Designing a minibinder against a type I restriction endonuclease

The target was a type I restriction endonuclease from Bacillota, possibly just one domain of it, and the binder was a helical miniprotein of 71 residues. Every structure and binding outcome described here was computed rather than measured.

Target sequence: MELQEKMYQLRERIKSLKDNIETEEATKQSFILPFFQVLGYDVFNPLEFVPEFTADVGIKKHEKVDYAILRDGQPIILIEAKSCNEKLEKHDSQLFRYFGTTKSRFAILTNGIEYKFYSDLDQPNVMDSKPFYILNME

Starting binder: MKTLLEQGVEVFIEQGVSEELAKNVASKMEKDPELKFLLKLMVLFLPEEDGESGKVLKEFFPRMVKKVAAQ

Modelled complex:
């Protein structure tokens, strides 16, 4: 099945299920993890797709991002998830802090329906204040 | 079936990138795990975006092409 067809089928699943999902965990399981599976990530391999990722430095009291995608032991994408019932904030302080402590060039803030994709185009290793893309899966 | 690289080249040409530059940039993106993620996003979503969400991606696209080409 082509990448485009798989993504289309996920969009249809989201439209059919969004009104029946209330929690962050349900959103992660039903919408967010499948999105990265379509993109070809092994979301069940904790060496590649790490849940509850903790940066090496500067971490407040048990603070974590929801996922990180790793390659060769290095985080390359950081992911913060919210329930599909929450509106995404313009600025996520936790994601901003974590981005600055890793070599990752990408960060994602999502509620499983809307995805805000960020990079460091303005300053190296500083998450941009504006996303370079806002995707709506509906 | 077209490969991700072939699809990326086609998408970049449709966005006004010369064939030589599109091949160079798409190839570099396909080989780098971080940029491969971005290549997939562009293949999936850049052609279909024609609204406000697409404006942000299309504004970013030339900056990304320039940055990757310089590597």
């Amino acid at each position: 099945m082509e990448l485009q067809e798989k993504m289309y089928q996920l969009r249809e699943r989201i439209k059919s299920l969004k009104d029946n999902i209330e929690t962050e965990e349900a959103t992660k399981q039903s919408f967010i993890l499948p999105f990265f599976q379509v993109l070809g990530y092994d979301v069940f391999n904790p060496l590649e797709f790490v849940p509850e990722f903790t940066a090496d430095v500067g971490i407040k009291k048990h603070e974590k991002v929801d996922y990180a995608i790793l390659r060769d032991g290095q985080p390359i994408i950081l992911i913060e998830a919210k329930s599909c019932n929450e509106k995404l904030e313009k600025h996520d302080s936790q994601l901003f802090r974590y981005f600055g402590t890793t070599k990752s060039r990408f960060a994602i803030l999502t509620n499983g329906i809307e995805y805000k994709f960020y990079s460091d185009l303005d300053q190296p290793n500083v998450m941009d204040s504006k996303p370079f893309y806002i995707l709506n899966m509906e | 079936m077209k490969t991700l690289l072939e699809q990326g080249v086609e998408v970049f040409i449709e966005q006004g990138v010369s064939e030589e530059l599109a091949k160079n940039v798409a190839s570099k993106m396909e080989k780098d795990p971080e940029l491969k993620f971005l290549l997939k996003l562009m293949v999936l979503f850049l052609p279909e975006e024609d609204g406000e969400s697409g404006k942000v991606l299309k504004e970013f696209f030339p900056r990304m092409v320039k940055k990757v080409a310089a590597q």

The starting binder sat on the target mainly through helices 3 and 4. Along helix 3, its F37, L38, L41, L44 and F45 lay across a hydrophobic surface formed by target helices and strands, while its D32 and E34 paired with target R105. Helix 4 ran past target L121, F132 and Y133, and Q7 of binder helix 1 hydrogen-bonded to target Q4. Each mutant was made from and compared with the current lead, the best design up to that point.

1. The first mutant was K40M/L44Y/V56M/K67H. In helix 3, K40 had hydrogen-bonded to the backbone of target L39, and L44 had touched target L3, Q4 and M7. In helix 4, V56 had rested on target F132, and K67 had grazed target D120 and L121. Together the mutations left predicted binding about as it was, so the starting design remained the lead. M40 lost the hydrogen bond but reached target Y41, Y44 added target L39, M56 shifted to target P131, Y133 and I134, and H67 hydrogen-bonded to target R105. Some packing was lost elsewhere, so gains and losses may have cancelled.

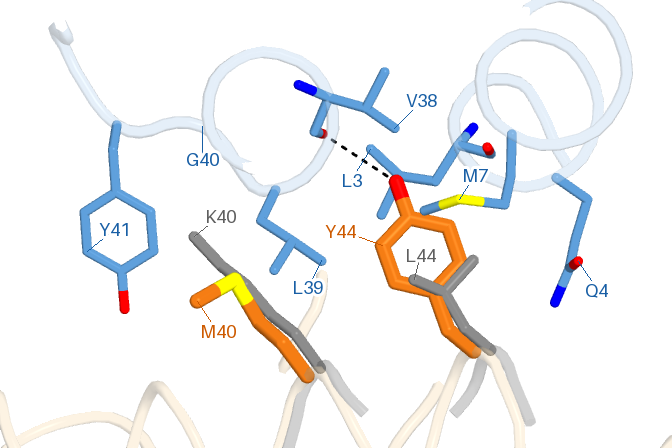
Binder mutations L44Y and K40M are shown with target L3, Q4, M7, L39 and Y41, with old side chains gray, new ones orange and target residues blue. Throughout, dashed lines are the polar contacts of just the one model drawn; only those that persist from model to model count as bonds in the text.

2. L35D put an acid in place of a helix 3 leucine that had only brushed target R105 and F106. Set against the current lead, the mutant was predicted to bind more tightly, and it became the new lead. D35 formed a salt bridge with target R105. The likely gain came from exchanging a little-used hydrophobic side chain for a charge that complemented the arginine.

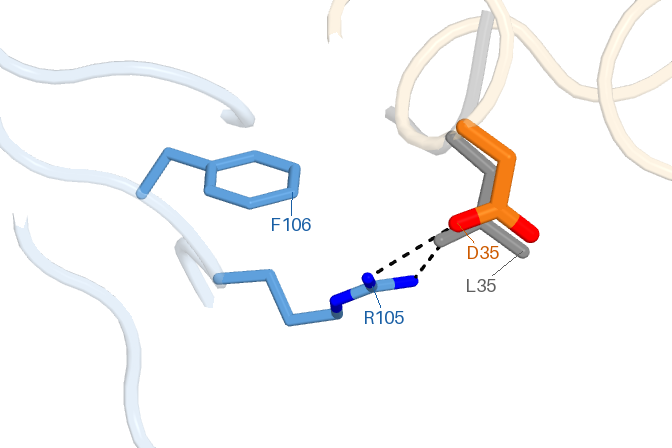
Binder mutation L35D is shown with target R105 and F106.

3. L57F enlarged a helix 4 residue that lay against target Y133. This mutant was predicted to bind far more loosely and was dropped. F57 still met target Y133, but the contacts of helix 3 changed: F37 lost target F106, L41 traded target F132 for Y133, and F45 gained target F35. In this background, the bulkier ring may have disturbed the seating of the neighboring helix.

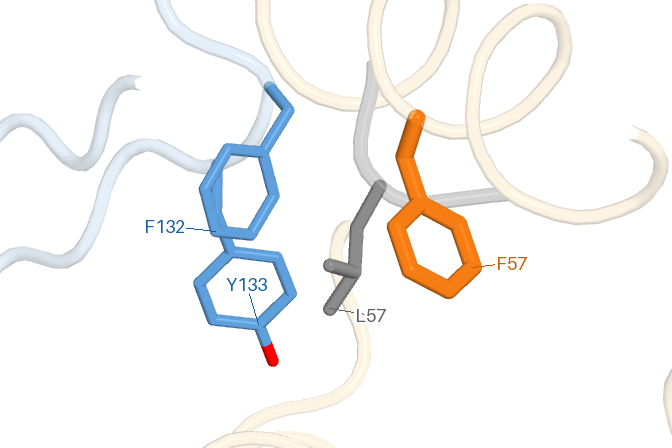
Binder mutation L57F is shown with target F132 and Y133.

4. E34A shortened a helix 3 glutamate that, in the current lead, leaned on target I76 and R105 without its original salt bridge. The mutant was computed to bind more strongly and became the lead, carrying L35D with it. A34 kept those contacts and added target F106, while binder K67 gained a salt bridge to target D120. With binder D32 and D35 already serving the arginine, a small nonpolar residue probably fitted better than another acid.

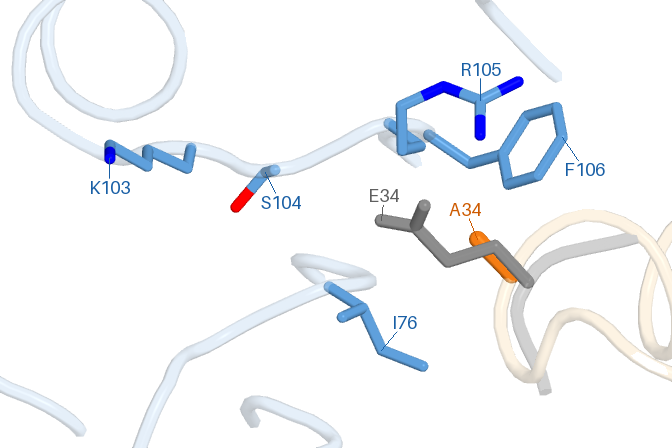
Binder mutation E34A is shown with target I76, R105 and F106.

5. L57F was tried again, now alongside A34, in a lead whose L57 touched target F132 and Y133. In the predictions it appeared neutral, and the lead was unchanged. F57 kept the leucine's partners, and no contacts shifted elsewhere. That may explain why the earlier large penalty disappeared: the cost of a mutation can depend on the sequence around it.

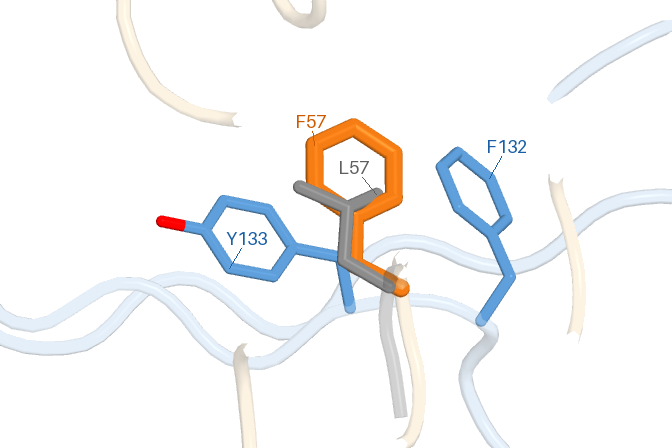
Binder mutation L57F is drawn beside target F132 and Y133.

6. N24D added a negative charge in helix 2, where the asparagine had no lasting contact with the target. It was predicted to be neutral for binding and was not kept. D24 likewise found no partner, presumably because it lay too far from the interface.

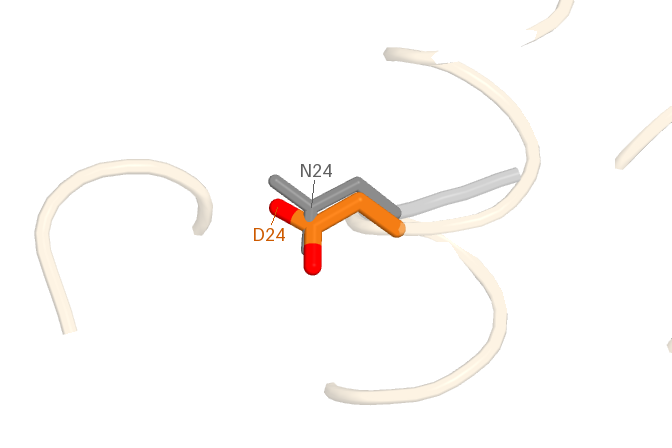
Binder mutation N24D is shown, with no target residue near enough to draw.

7. F37L removed an aromatic ring from helix 3 that had nestled among target L39, Y41, I77, F106, I108 and F117. The mutation weakened predicted binding, so F37 stayed. L37 reached only target I77, and binder L41 lost target F132. Leucine is also hydrophobic, but it was apparently too small to fill this pocket.

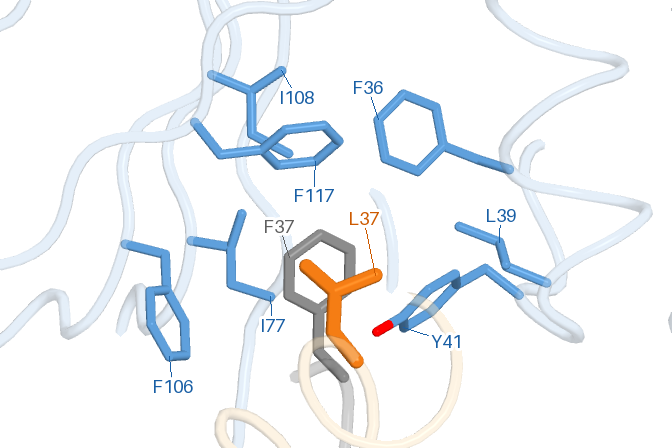
Binder mutation F37L is shown among target L39, Y41, I77, F106, I108 and F117.

8. L44Y, this time alone, replaced the helix 3 leucine resting on target L3, Q4 and M7. Compared with the current lead, its modelled binding was far weaker, and it was discarded. Y44 touched target L3 and L39 but left Q4 and M7. Binder Q7 also lost its hydrogen bond, and binder F37 lost target L39. The long, rigid ring probably fitted poorly against the target's N-terminal helix. The first mutant had carried it without a net penalty, so other sequence differences may have offset its cost there.

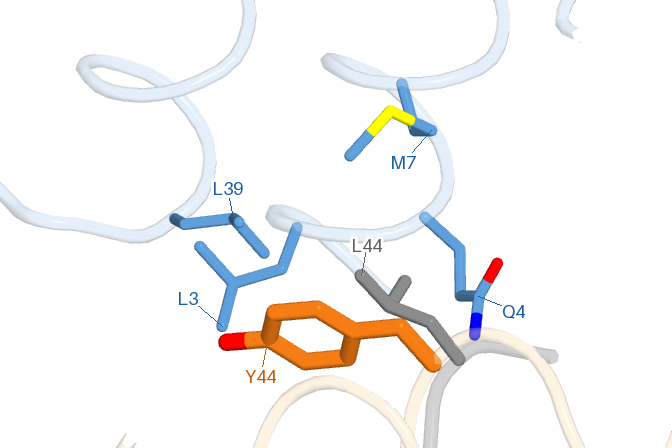
Binder mutation L44Y is shown with target L3, Q4, M7 and L39.

9. Q7H changed the helix 1 glutamine that hydrogen-bonded to target Q4. The mutant was expected to bind much like the current lead, which stayed in place. H7 gave up the bond and settled against target M1. Either the new contact compensated, or this peripheral hydrogen bond was worth little.

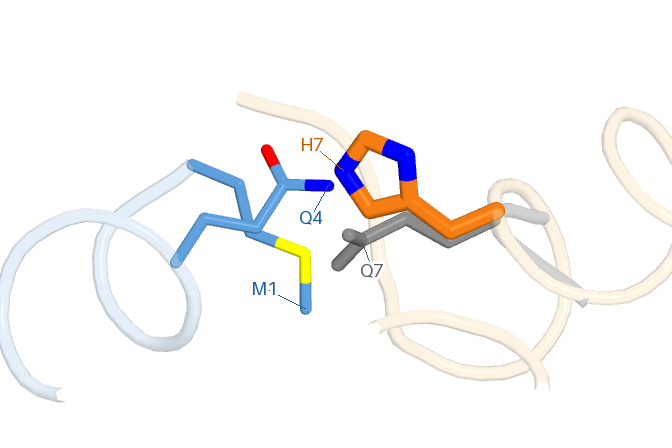
Binder mutation Q7H is shown with target M1 and Q4.

10. M42I/S53N/L57F/K58R altered helices 3 and 4. M42 and K58 had no stable target partners, S53 had hydrogen-bonded to the backbone of target I134, and L57 had touched target F132 and Y133. The mutant was computed to bind more strongly, and all four mutations entered the lead. N53 kept the hydrogen bond and also pressed against target I134, F57 retained the leucine's partners, and I42 and R58 stayed off the interface. Binder F45 gained target F35, and binder F60 gained target S119. Closer overall packing was a plausible cause, but no single mutation could be credited.

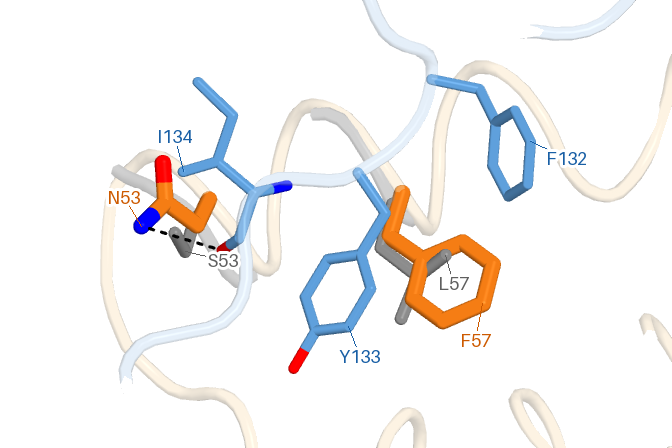
Binder mutations S53N and L57F are shown with target F132, Y133 and I134.

11. V56T swapped a methyl for a hydroxyl on a helix 4 residue touching target F132. The change appeared neutral in the predictions and was not adopted. T56 held the same contact, although binder F45 lost target F35. Threonine shares valine's branched shape, which seemed sufficient here.

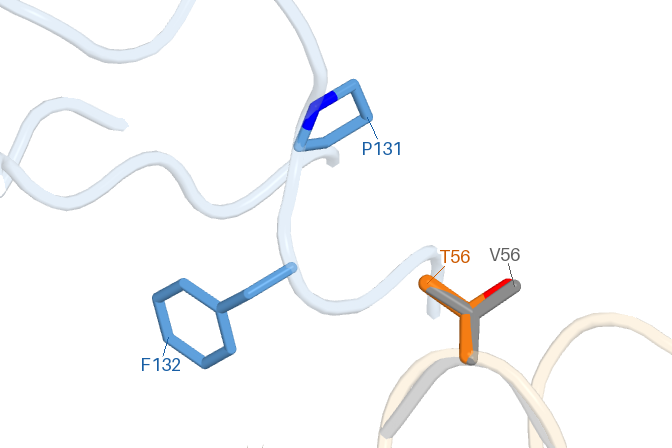
Binder mutation V56T is shown with target P131 and F132.

12. P33Y/D35T/L44Q/F60M came next. In helix 3, P33 had touched target R71, D35 had paired with target R105, and L44 had met target L3, Q4 and M7. In helix 4, F60 had covered target S119, L121 and F132. The combination was predicted to be highly detrimental and was rejected. Y33 spread over more of the target and hydrogen-bonded to its E48, but T35 lost the salt bridge, Q44 lost target L3, and M60 kept only target F132. These losses probably outweighed the new contacts, though their separate costs were unknown.

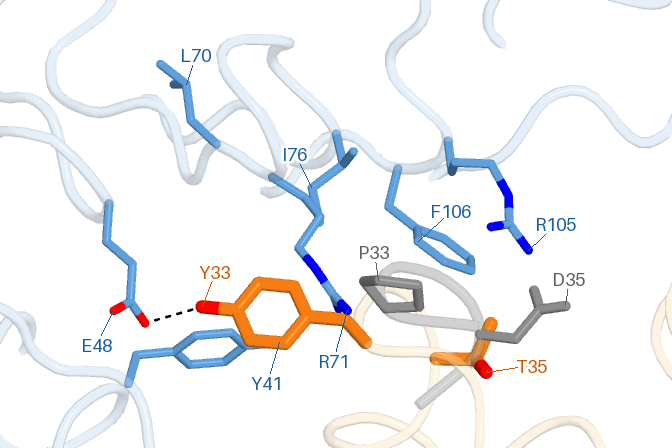
Binder mutations P33Y and D35T are shown with target Y41, E48, R71, I76, R105 and F106.

13. Q7N/D35T/F60M/R63L again replaced the acid paired with target R105 and the ring over target S119, L121 and F132. It also changed Q7, bonded to target Q4, and helix 4 residue R63, which touched target L121 and paired with target D122. These mutations greatly weakened predicted binding, and the lead stood. N7 fell out of contact, T35 and L63 could not form salt bridges, and M60 lost target S119. Since this mutant and the previous one shared D35T/F60M, that pair was a reasonable suspect, but neither mutation was isolated.

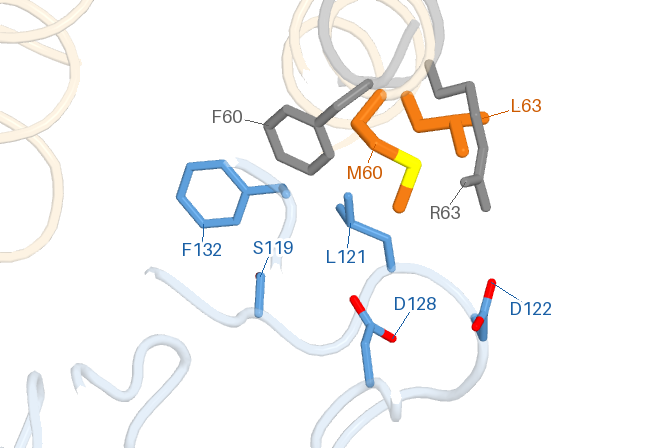
Binder mutations F60M and R63L are shown with target S119, L121, D122 and F132.

14. N53I replaced the helix 4 asparagine that lay against target I134 and hydrogen-bonded to its backbone. Relative to the current lead, predicted binding was weaker, and N53 was retained. I53 only skimmed target I134, and binder F60 and K67 lost some packing. An isoleucine side chain cannot hydrogen-bond, which probably made it a poor match for this stretch of backbone.

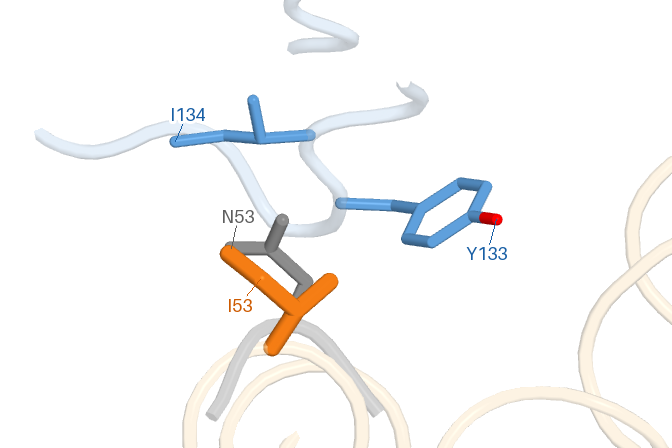
Binder mutation N53I is shown with target Y133 and I134.

15. M64K introduced a positive charge at a helix 4 position that had scarcely reached target L121. The mutant was modelled as binding about as well as the current lead and was not kept. K64 sat near the similarly charged target R105, and binder F45 lost target F35. Any repulsion seemed small, perhaps because a flexible lysine at the rim can remain hydrated.

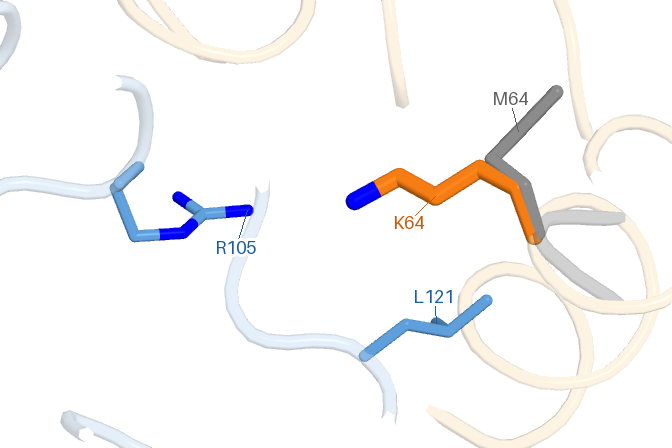
Binder mutation M64K is shown with target R105 and L121.

16. P33S changed the proline at the start of helix 3, which rested on target R71. Computed binding was about as strong as before, and the lead kept its proline. S33 still met target R71, suggesting that this contact did not require the ring. Binder F45 again lost target F35 without evident cost.

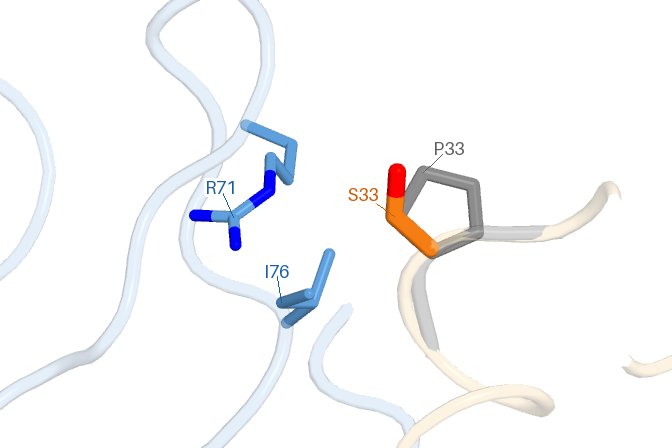
Binder mutation P33S is shown with target R71 and I76.

17. N53S restored the original serine where asparagine had both touched target I134 and bonded to its backbone. The reversion appeared neutral for predicted binding, so N53 remained. S53 preserved the hydrogen bond and leaned on target Y133. Taken with N53I, this suggested that the bond mattered more than which small polar residue supplied it, and that S53N was not essential to the tenth mutant's gain.

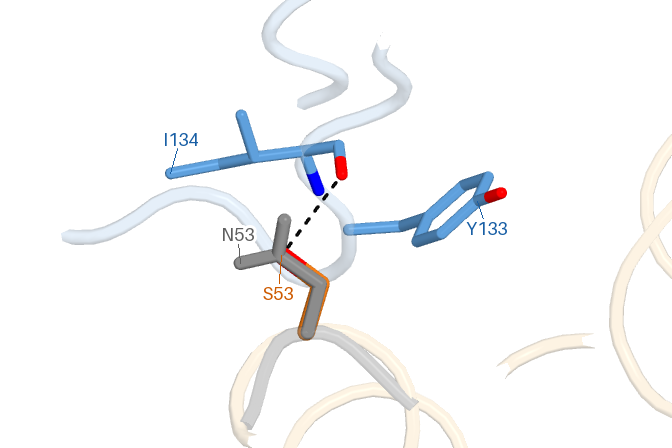
Binder mutation N53S is shown with target Y133 and I134.

18. F45E put an acid in place of the helix 3 ring lodged among target M7, F35, Y133 and L135. It was predicted to be severely detrimental and was discarded. E45 made a salt bridge with target R11 and a backbone hydrogen bond to target Y133, but the ring's packing vanished, and binder F37, L44 and E49 also lost contacts. The new polar interactions apparently could not make up for vacating a hydrophobic pocket.

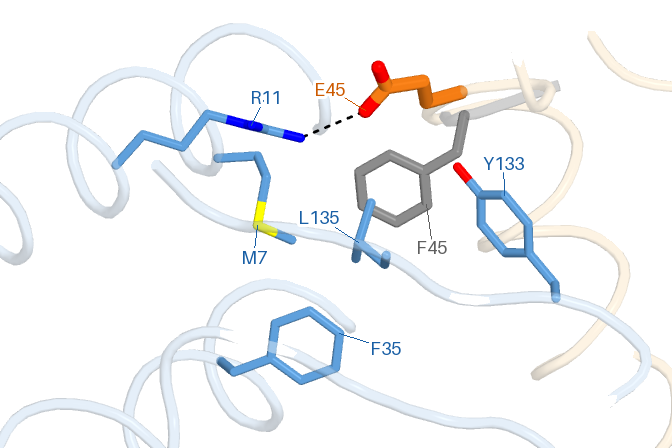
Binder mutation F45E is shown with target M7, R11, F35, Y133 and L135.

19. A34K/E49P/F57D/R63K spanned helix 3, helix 4 and the loop between them. A34 had fitted against target I76, R105 and F106, and E49 had hydrogen-bonded to target Y133. F57 had lain on target F132 and Y133, and R63 had engaged target L121 and D122. The set sharply weakened predicted binding, leaving the lead unchanged. K63 preserved the arginine's contacts, but K34 lost target F106, P49 disengaged, and D57 lost target Y133. Binder D32 also lost its salt bridge to target R105. A lysine beside that arginine and an acid against aromatic rings were plausible liabilities, though the effects could not be separated.

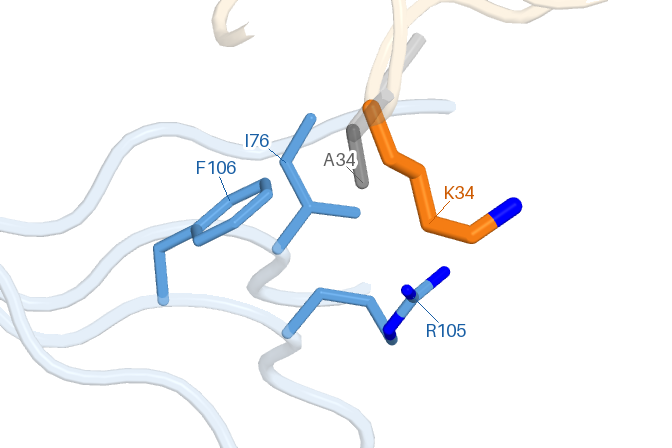
Binder mutation A34K is shown with target I76, R105 and F106.

The best design overall was the tenth mutant, which differed from the start by E34A/L35D/M42I/S53N/L57F/K58R. It was predicted to bind far better than the starting design, and its interface was modelled with confidence.

Final binder: MKTLLEQGVEVFIEQGVSEELAKNVASKMEKDPADKFLLKLIVLFLPEEDGENGKVFREFFPRMVKKVAAQ

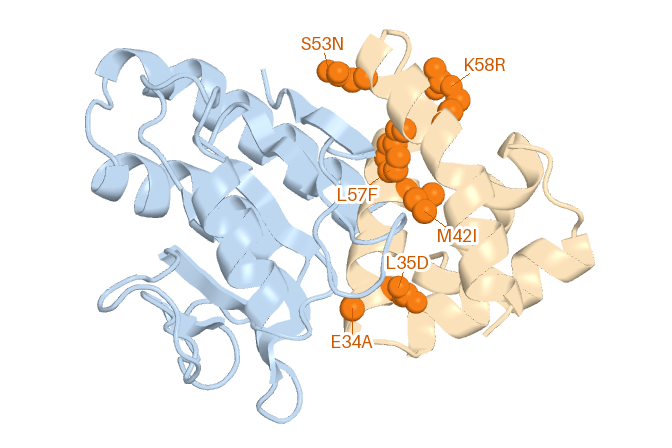
The whole final complex is shown with the target pale blue, the binder pale orange and the side chains that differ from the start as orange spheres.

For this target, the predictions favored a well-fitted hydrophobic face on binder helix 3. Phenylalanine suited position 37, in the pocket around target I77, F106 and F117, and position 45, among target M7, Y133 and L135. Binder L38 and L41 filled in between, and leucine at 44 suited the target's N-terminal helix. Around target R105, the preferred arrangement was a small nonpolar residue at binder position 34 and an aspartate at 35, alongside the existing D32.

On binder helix 4, the predictions favored serine or asparagine at 53 to hydrogen-bond with the backbone of target I134. The best design also held hydrophobic residues at 57 and 60 against target F132, and positive residues at 63 and 67 opposite target D122 and D120, although their individual value was less certain. Binder positions 7, 24, 33, 56 and 64 tolerated the single mutations tried.

The predictions argued against shrinking binder F37, charging F45, putting tyrosine alone at 44, or removing the hydrogen-bonding group at 53. They also disfavored combinations that gave up the D35 salt bridge together with the F60 ring, and they accepted phenylalanine at 57 only in backgrounds that already carried A34.